Side-chain changes in a nanobody designed against an ABC transporter

The target was an ABC transporter, possibly a single domain of it: MSIALRDARVRYGPLEALHGVSLVAPGPGLTVLLGRNGSGRTTTLRALAGAVPLSAGALVWDGVDVTRLPAFERARRGLCLVPERRAVFGSLTVRENLELGAADLPAALEAYPQLAPLLARRAGTLSGGEQRVLALARALSARPRVVLVDEPAQGMSPPVAARTYALLGALDACVVIAEQRLPPGLRERAGRTTYVHELRRGAVVFSGEAAETTVRSGGPPGSSGGPPGCGPSGPGVDRTGRGPRHGRRPWPSG

The starting nanobody, numbered sequentially like the target, was: EVQLVESGGGVVQPGGSLRLSCAASGFTIEYYDMYWYRQAAGIERELIATITSYGIIDYVDSVKGRFTISRDNSENTMYLQMNSLRAEDTGLYYCARPSPLNKGMIYWGQGTLVTVSS

The two are predicted to dock like this:
């Protein structure tokens, strides 16, 4: 199972936001898109989800070219985008959010038990961190095949953030998260490999395993020193690209 | 942390009664399917009673009419009332909660021993 971009370009009017991005996100497993604001992380997630079209290149999912597949069709095939904002149905209660579509209330509460006392509250009255928890609980409970999450731990306390990364790392899915720095504990995980693609100015500058990256460990600055939540699940329903192999140089990275 | 702690096992004569308790922590019992299993010496664990999150109850034929599963959501505790006990009911009794998040995973208690003998 995998999802990949091949020389992907994305334009917002006259401004090109992705400049030939090639990356592979294998599954089941966790892939981290690293970069600063403006590096192309959010656009990459949106392109994978079908929330913005590619102006050039291709998108391959499980060996099938889905470049032209609309976002709602990708969602029916089991792809879920959890965006940074507007990730919950604010006018509905927490319970109603967790009962819509493919979401499963018991699984959501197992992921985040702190939601149980909040079930009767309208989601729009929750704090930003609480809304983030709700959005992730919805997505995780739906058992998606591909999960795309833009800054998953935003607004969370350290314990809740740690739990979030554990849940995402253990999910039987292709998981892609966007981050500014590699989250604690993801560099080395027992029995699991975390993959990293670093983005700068709309291009991949590094691709490899998280255990092999040195750029984001406490040192000098790295870059020395869509609609909310998942749509309905479809029937269940893979890639190795031309990207770098583990340990190989030069990286085809932007 | 999900924990299940059984209690209430003991030695009882044939025809007697016992009430088992399963105290749950780390989750709200109301929202989950809960199970009772038993294991006699030399036999695999057998599912004997279920209560769903919606309150639907089912039993294996060998205990139907004699055993009653229930739960008290305010105490976060599940119960198994066992009446008309027989020698073949002797075994280690476990409560269990399947994980709706991690398909195929089951959280188990430590078990409580029930011995039916004269």
């Amino acid at each position: 199972m995998s999802i990949a971009l091949r020389d992907a370009r994305v334009r917002y009017g006259p401004l090109e936001a992705l400049h030939g991005v090639s990356l592979v996100a294998p599954g089941p497993g966790l892939t981290v898109l690293l970069g600063r604001n403006g590096s192309g992380r959010t656009t990459t997630l949106r392109a994978l989800a079908g929330a913005v079209p590619l102006s050039a290149g291709a998108l391959v999912w499980d060996g099938v070219d889905v470049t032209r597949l609309p976002a709602f069709e990708r969602a029916r095939r089991g792809l879920c985008l959890v965006p940074e904002r507007r990730a919950v149905f604010g006018s509905l209660t927490v319970r109603e959010n967790l009962e819509l579509g493919a979401a499963d209330l018991p699984a959501a509460l197992e992921a985040y038990p702190q939601l149980a006392p909040l079930l009767a509250r309208r989601a729009g009255t929750l704090s930003g961190g609480e809304q983030r928890v709700l959005a992730l609980a919805r997505a995780l409970s739906a058992r998606p095949r591909v999960v795309l999450v833009d800054e998953p731990a935003q607004g969370m306390s350290p314990p809740v953030a740690a739990r979030t990364y554990a849940l995402l790392g253990a999910l039987d899915a292709c998981v892609v998260i966007a981050e500014q720095r590699l989250p604690p504990g993801l560099r080395e995980r027992a029995g699991r490999t975390t993959y990293v693609h670093e983005l700068r100015r709309g291009a991949v500058v590094f691709s490899g395993e998280a255990a092999e990256t040195t750029v984001r460990s406490g040192g000098p600055p790295g870059s020395s020193g869509g609609p909310p939540g998942c749509g309905p699940s479809g029937p269940g329903v893979d890639r190795t690209g031309r990207g770098p192999r583990h340990g190989r140089r030069p990286w085809p990275s932007g | 942390e999900v924990q299940l702690v059984e209690s209430g096992g003991g030695v009882v004569q044939p025809g007697g009664s016992l009430r088992l308790s399963c105290a749950a922590s780390g989750f709200t019992i109301e929202y989950y399917d809960m199970y009772w299993y038993r294991q006699a010496a030399g036999i695999e664990r057998e599912l004997i009673a279920t209560i769903t999150s919606y309150g639907i109850i089912d039993y294996v034929d060998s205990v139907k009419g004699r055993f009653t599963i229930s739960r008290d959501n305010s105490e976060n505790t599940m119960y198994l009332q066992m009446n008309s006990l027989r020698a073949e009911d002797t075994g280690l009794y476990y409560c269990a909660r399947p994980s709706p998040l991690n398909k195929g995973m089951i959280y188990w208690g430590q078990g409580t021993l029930v011995t039916v003998s004269s």

All structures and binding outcomes here came from computer prediction, and none was measured.

Y31P+S99I+Y107F was predicted to bind worse than the starting design. It put proline in CDR1 and removed hydroxyl groups from CDR3. Neither nanobody could be placed reliably on the target, so contacts could not explain the result. The start remained the template, the best design so far and the basis for the next variant.

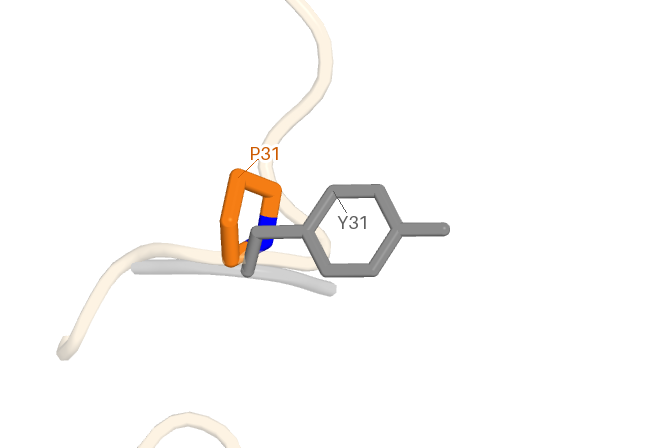
Y31P, with the old binder laid onto the new pose and no target residue near enough to draw; close-ups show old side chains in gray, new ones in orange and target residues in blue. The close-ups each come from a single predicted structure, whose polar contacts are dashed; some don't hold up in repeat predictions, and the text doesn't count them.

Y31H was computed to be unfavorable. Histidine offered a smaller, more polar ring than tyrosine, but there was still no dependable binding mode to interpret, and the tyrosine stayed.

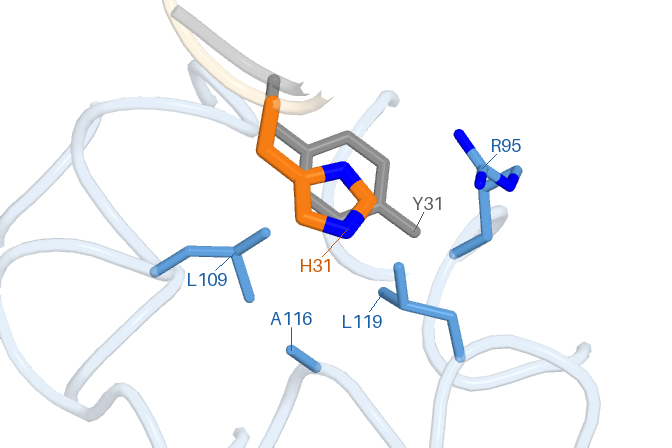
Y31H with target residues R95, L109, A116 and L119.

With L101M+N102F+M105K in CDR3, the modelled interface improved. The nanobody now took up a defined position. Its M101 lay against target A107, E110, A111 and L140, and its F102 against target E110, L167 and A170, while its K105 made no lasting contact. Flexible methionine and an aromatic ring plausibly suited this largely nonpolar helical surface, although no single change could be credited. This variant became the template.

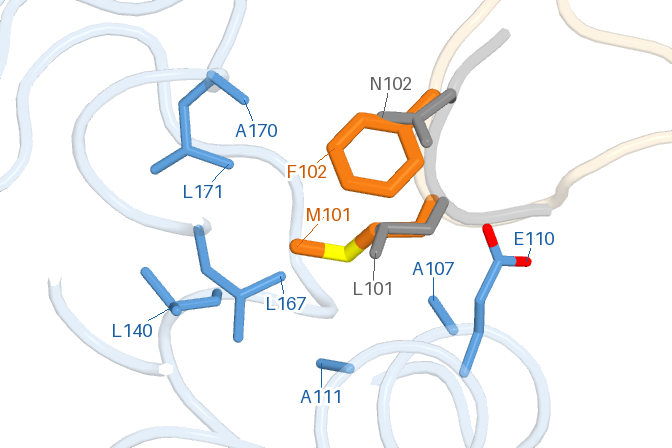
L101M+N102F with target residues A107, E110, A111, L140, L167, A170 and L171.

F102V was predicted to weaken binding greatly. The phenylalanine had rested on target E110, L167 and A170, and with valine the nanobody no longer had a credible placement. Valine is also hydrophobic, but was probably too short to cover that patch.

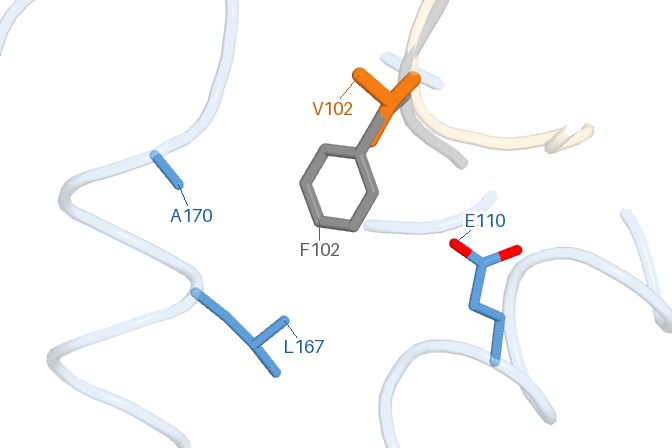
F102V laid onto the template's pose, with target E110, L167 and A170.

S99P was expected to hurt badly. The template's S99 formed a hydrogen bond with target E110, whereas the variant could not be positioned with confidence. Proline has no hydroxyl to donate that bond and also restricts the backbone, so it may have disturbed the shape of CDR3 as well.

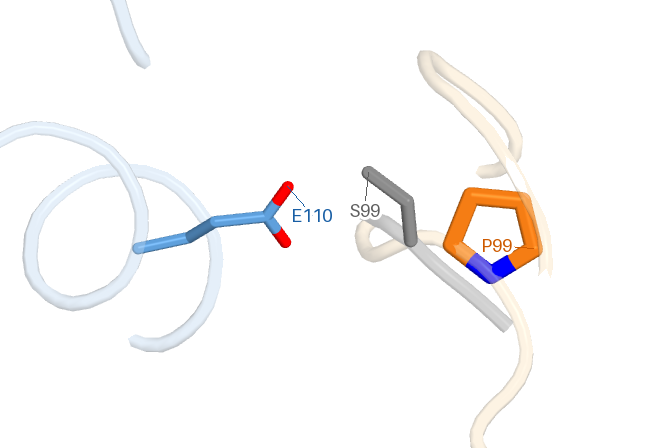
S99P laid onto the template's pose, with target E110.

M101N+F102R+Y107R was predicted to bind far worse. In the template, M101 and F102 covered nonpolar target residues including A107, L140 and L167, and the binder's Y107 hydrogen-bonded to target E110. The variant had no clear binding mode. Polar and charged groups were likely a poor match for that hydrophobic surface, though their separate effects were unresolved.

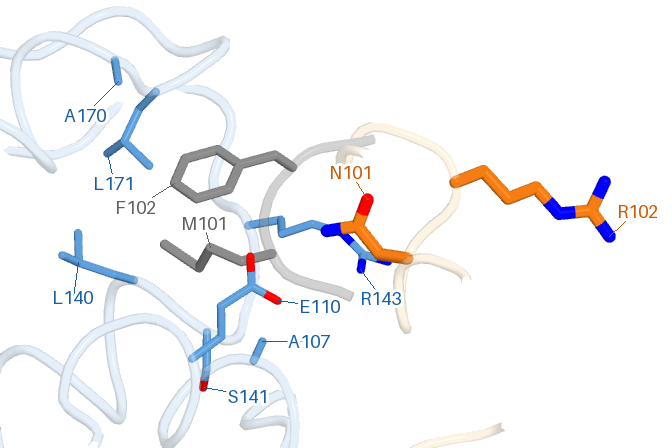
M101N+F102R laid onto the template's pose, with target residues including A107, E110, L140, R143 and A170.

The modelled interface deteriorated with F102I. The ring's contacts with target E110, L167 and A170 gave way to an uncertain placement, although the penalty was smaller than for valine. Together these variants suggested that the position needed size or a flat aromatic face in addition to hydrophobicity. The template kept F102.

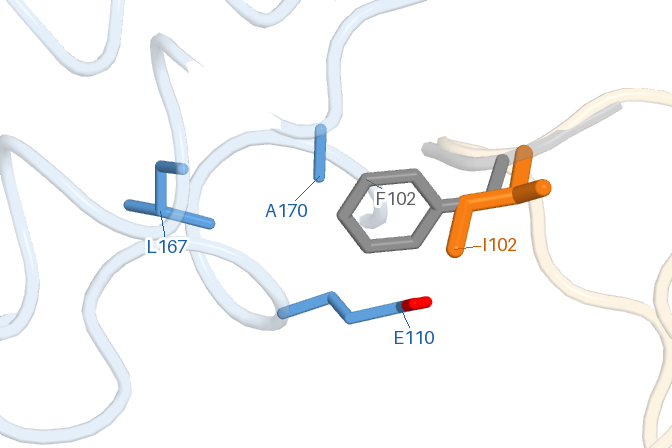
F102I laid onto the template's pose, with target E110, L167 and A170.

Y32F in CDR1 was computed to be favorable. The tyrosine had leaned on target P106 and made hydrogen bonds to the target backbone at P106 and to E110. Phenylalanine instead sat against target L109 and E110. Nearby, the binder's R97 and P100 gained packing against target E110, and its M101 traded packing on that glutamate for a backbone hydrogen bond. Losing the hydroxyl may have let the loops settle more snugly, outweighing the bonds given up. The change joined the template.

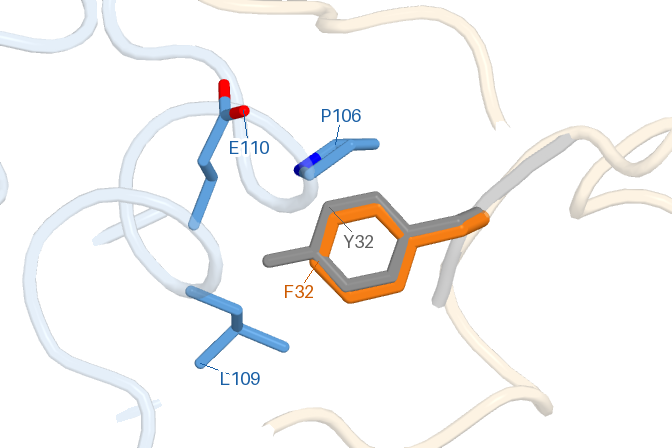
Y32F, with the old binder laid onto the new pose, beside target P106, L109 and E110.

G26S+R97Y+S99Y was predicted to weaken binding sharply. The binder's G26 had only grazed target P113, but its R97 lay against target E110 in a salt bridge, and its S99 hydrogen-bonded to the same residue. No trustworthy placement remained. Losing the positive charge and crowding the glutamate with bulky rings was a likely cause, although a contribution from G26S could not be excluded.

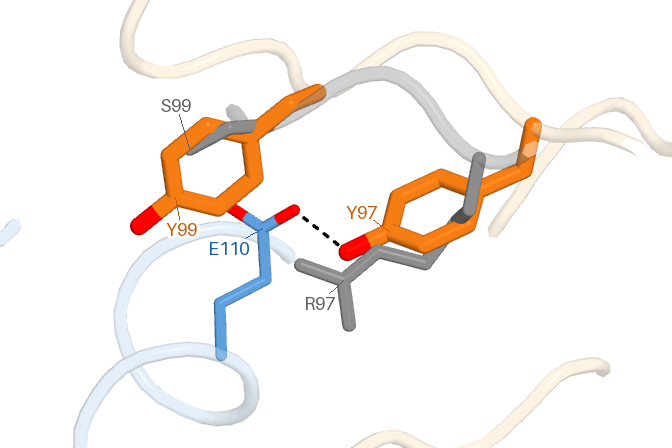
R97Y+S99Y with target E110.

Y31R was computed to be highly unfavorable. The tyrosine had covered target L109, A116 and L119, and with arginine the binding mode became uncertain. A patch of leucine and alanine presumably suited a ring much better than a charged group, which is costly to take out of water.

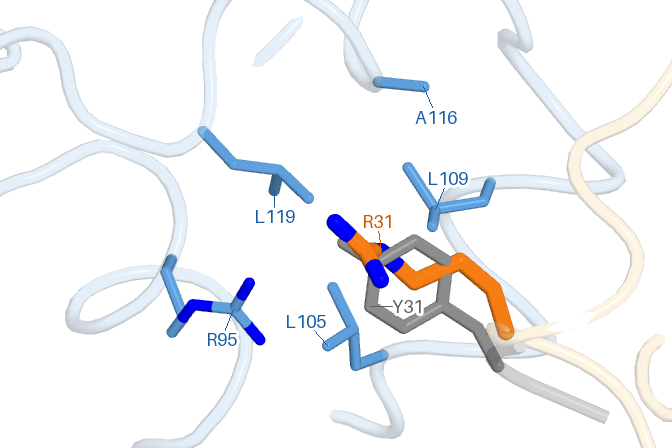
Y31R with target residues R95, L105, L109, A116 and L119.

S53R in CDR2 was expected to help. Serine had scarcely reached target P106, whereas arginine packed against it. The benefit seemed to come from reach, since a long side chain can lie along a proline ring, and no salt bridge was seen for it. The template took on R53.

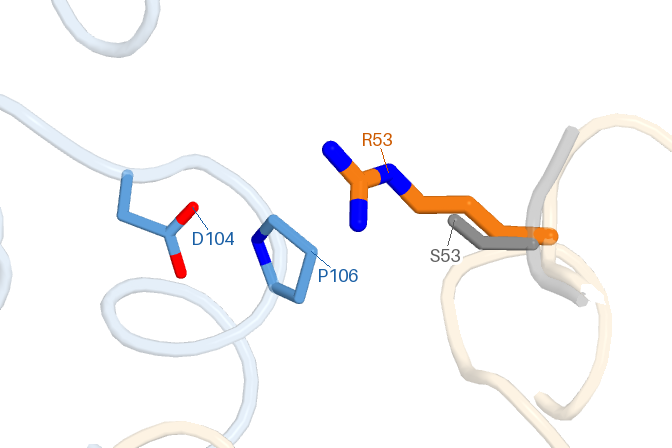
S53R with target D104 and P106.

Under Y31R+F32L+R53K, the modelled interface deteriorated severely. The template's Y31 had contacted target L109, A116 and L119, its F32 target P106, L109 and E110, and its R53 target P106. The variant found no convincing position. Y31R had already been very unfavorable alone and might have accounted for the loss, so little could be concluded about the other changes.

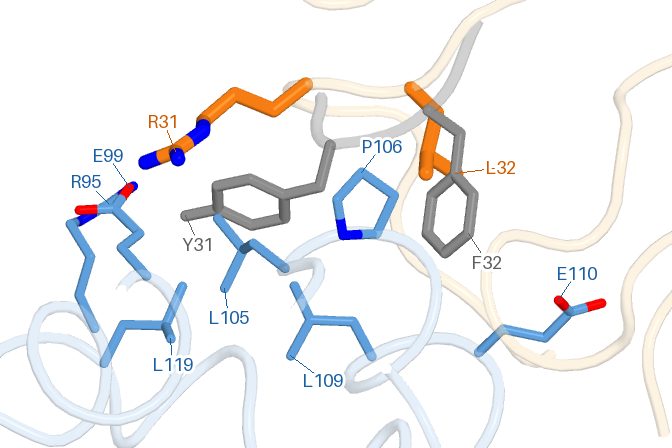
Y31R+F32L laid onto the template's pose, with target residues including P106, L109, E110 and L119.

S99T was predicted to bind much worse. Threonine retained a hydroxyl, yet it merely pressed against target E110 where serine had made a hydrogen bond. The bond from the binder's Y107 to that glutamate also disappeared. The extra methyl group apparently upset a closely fitted polar arrangement, so even this conservative change was left out.

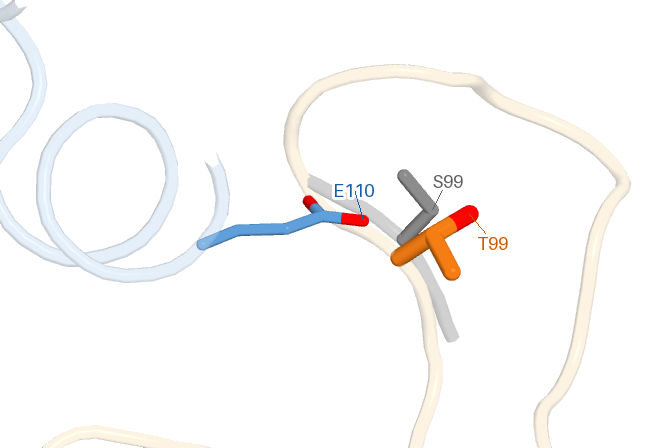
S99T with target E110.

R53A+S99K+M101E was expected to hurt considerably. In the template, R53 touched target P106, S99 bonded to target E110, and M101 nestled among target A107, A111 and L140 while its backbone bonded to E110. The variant's placement was unreliable. Alanine's short reach, lysine's bulk and a new negative charge on a nonpolar patch beside a glutamate could each have contributed.

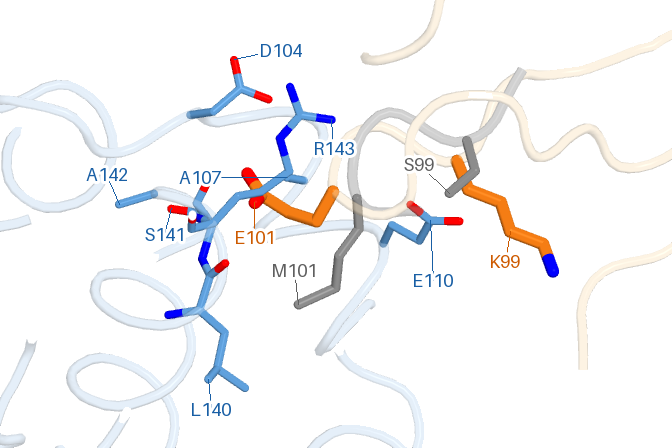
S99K+M101E laid onto the template's pose, with target residues including A107, E110, L140 and R143.

F32V+R97N+F102L was computed to be strongly unfavorable. The template's F32 had lain on target P106, L109 and E110, its R97 had paired with target E110, and its F102 by now rested on target A170 and L171. With smaller side chains at all these positions, no well-defined complex emerged. Lost aromatic surface and the missing charge were plausible causes, but could not be separated.

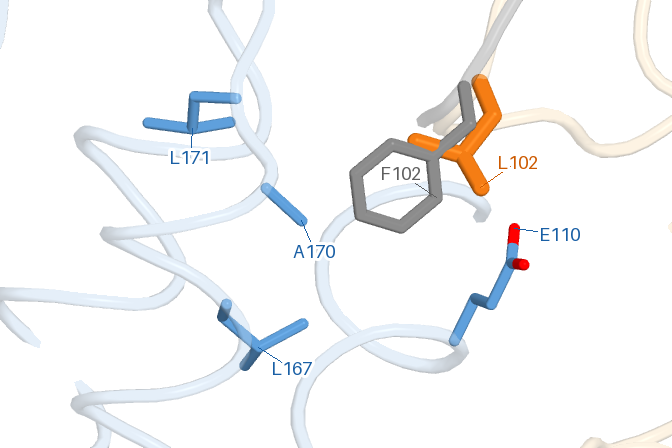
F102L with target residues E110, L167, A170 and L171.

The best design overall carried Y32F+S53R+L101M+N102F+M105K. It was predicted to bind far better than the start, although confidence in its modelled interface was only moderate.

Its sequence was: EVQLVESGGGVVQPGGSLRLSCAASGFTIEYFDMYWYRQAAGIERELIATITRYGIIDYVDSVKGRFTISRDNSENTMYLQMNSLRAEDTGLYYCARPSPMFKGKIYWGQGTLVTVSS

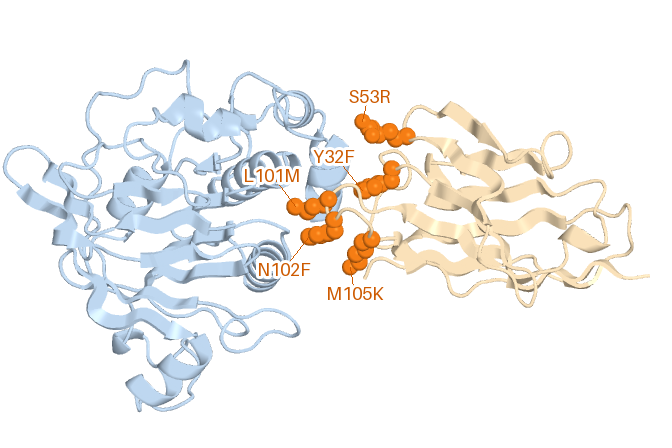
The whole final complex, with the target in pale blue, the binder in pale orange and side chains that differ from the start as orange spheres.

The predictions favored a binder that surrounded target E110 with polar partners and covered the nonpolar helical surface around it. In CDR3, that meant arginine at 97 for the salt bridge, a small serine at 99 and tyrosine at 107 for hydrogen bonds, and a further bond from the backbone at 101. The evidence was most direct at position 99, since 97 and 107 were changed only in combinations. The binder's P100, never varied, lay against target P106, A107 and E110, and its backbone bonded to target R143.

For the surrounding surface, the predictions favored tyrosine at binder position 31 over target L109, A116 and L119, phenylalanine at 32, and the reach of arginine at 53 toward target P106. They also favored a nonpolar side chain such as methionine at binder position 101 and a large aromatic ring at 102. The things to avoid were charged or strongly polar residues at binder positions 31, 101 and 102, smaller branched residues at 102, loss of the positive charge at 97, and proline or added bulk at 99, even a single methyl group.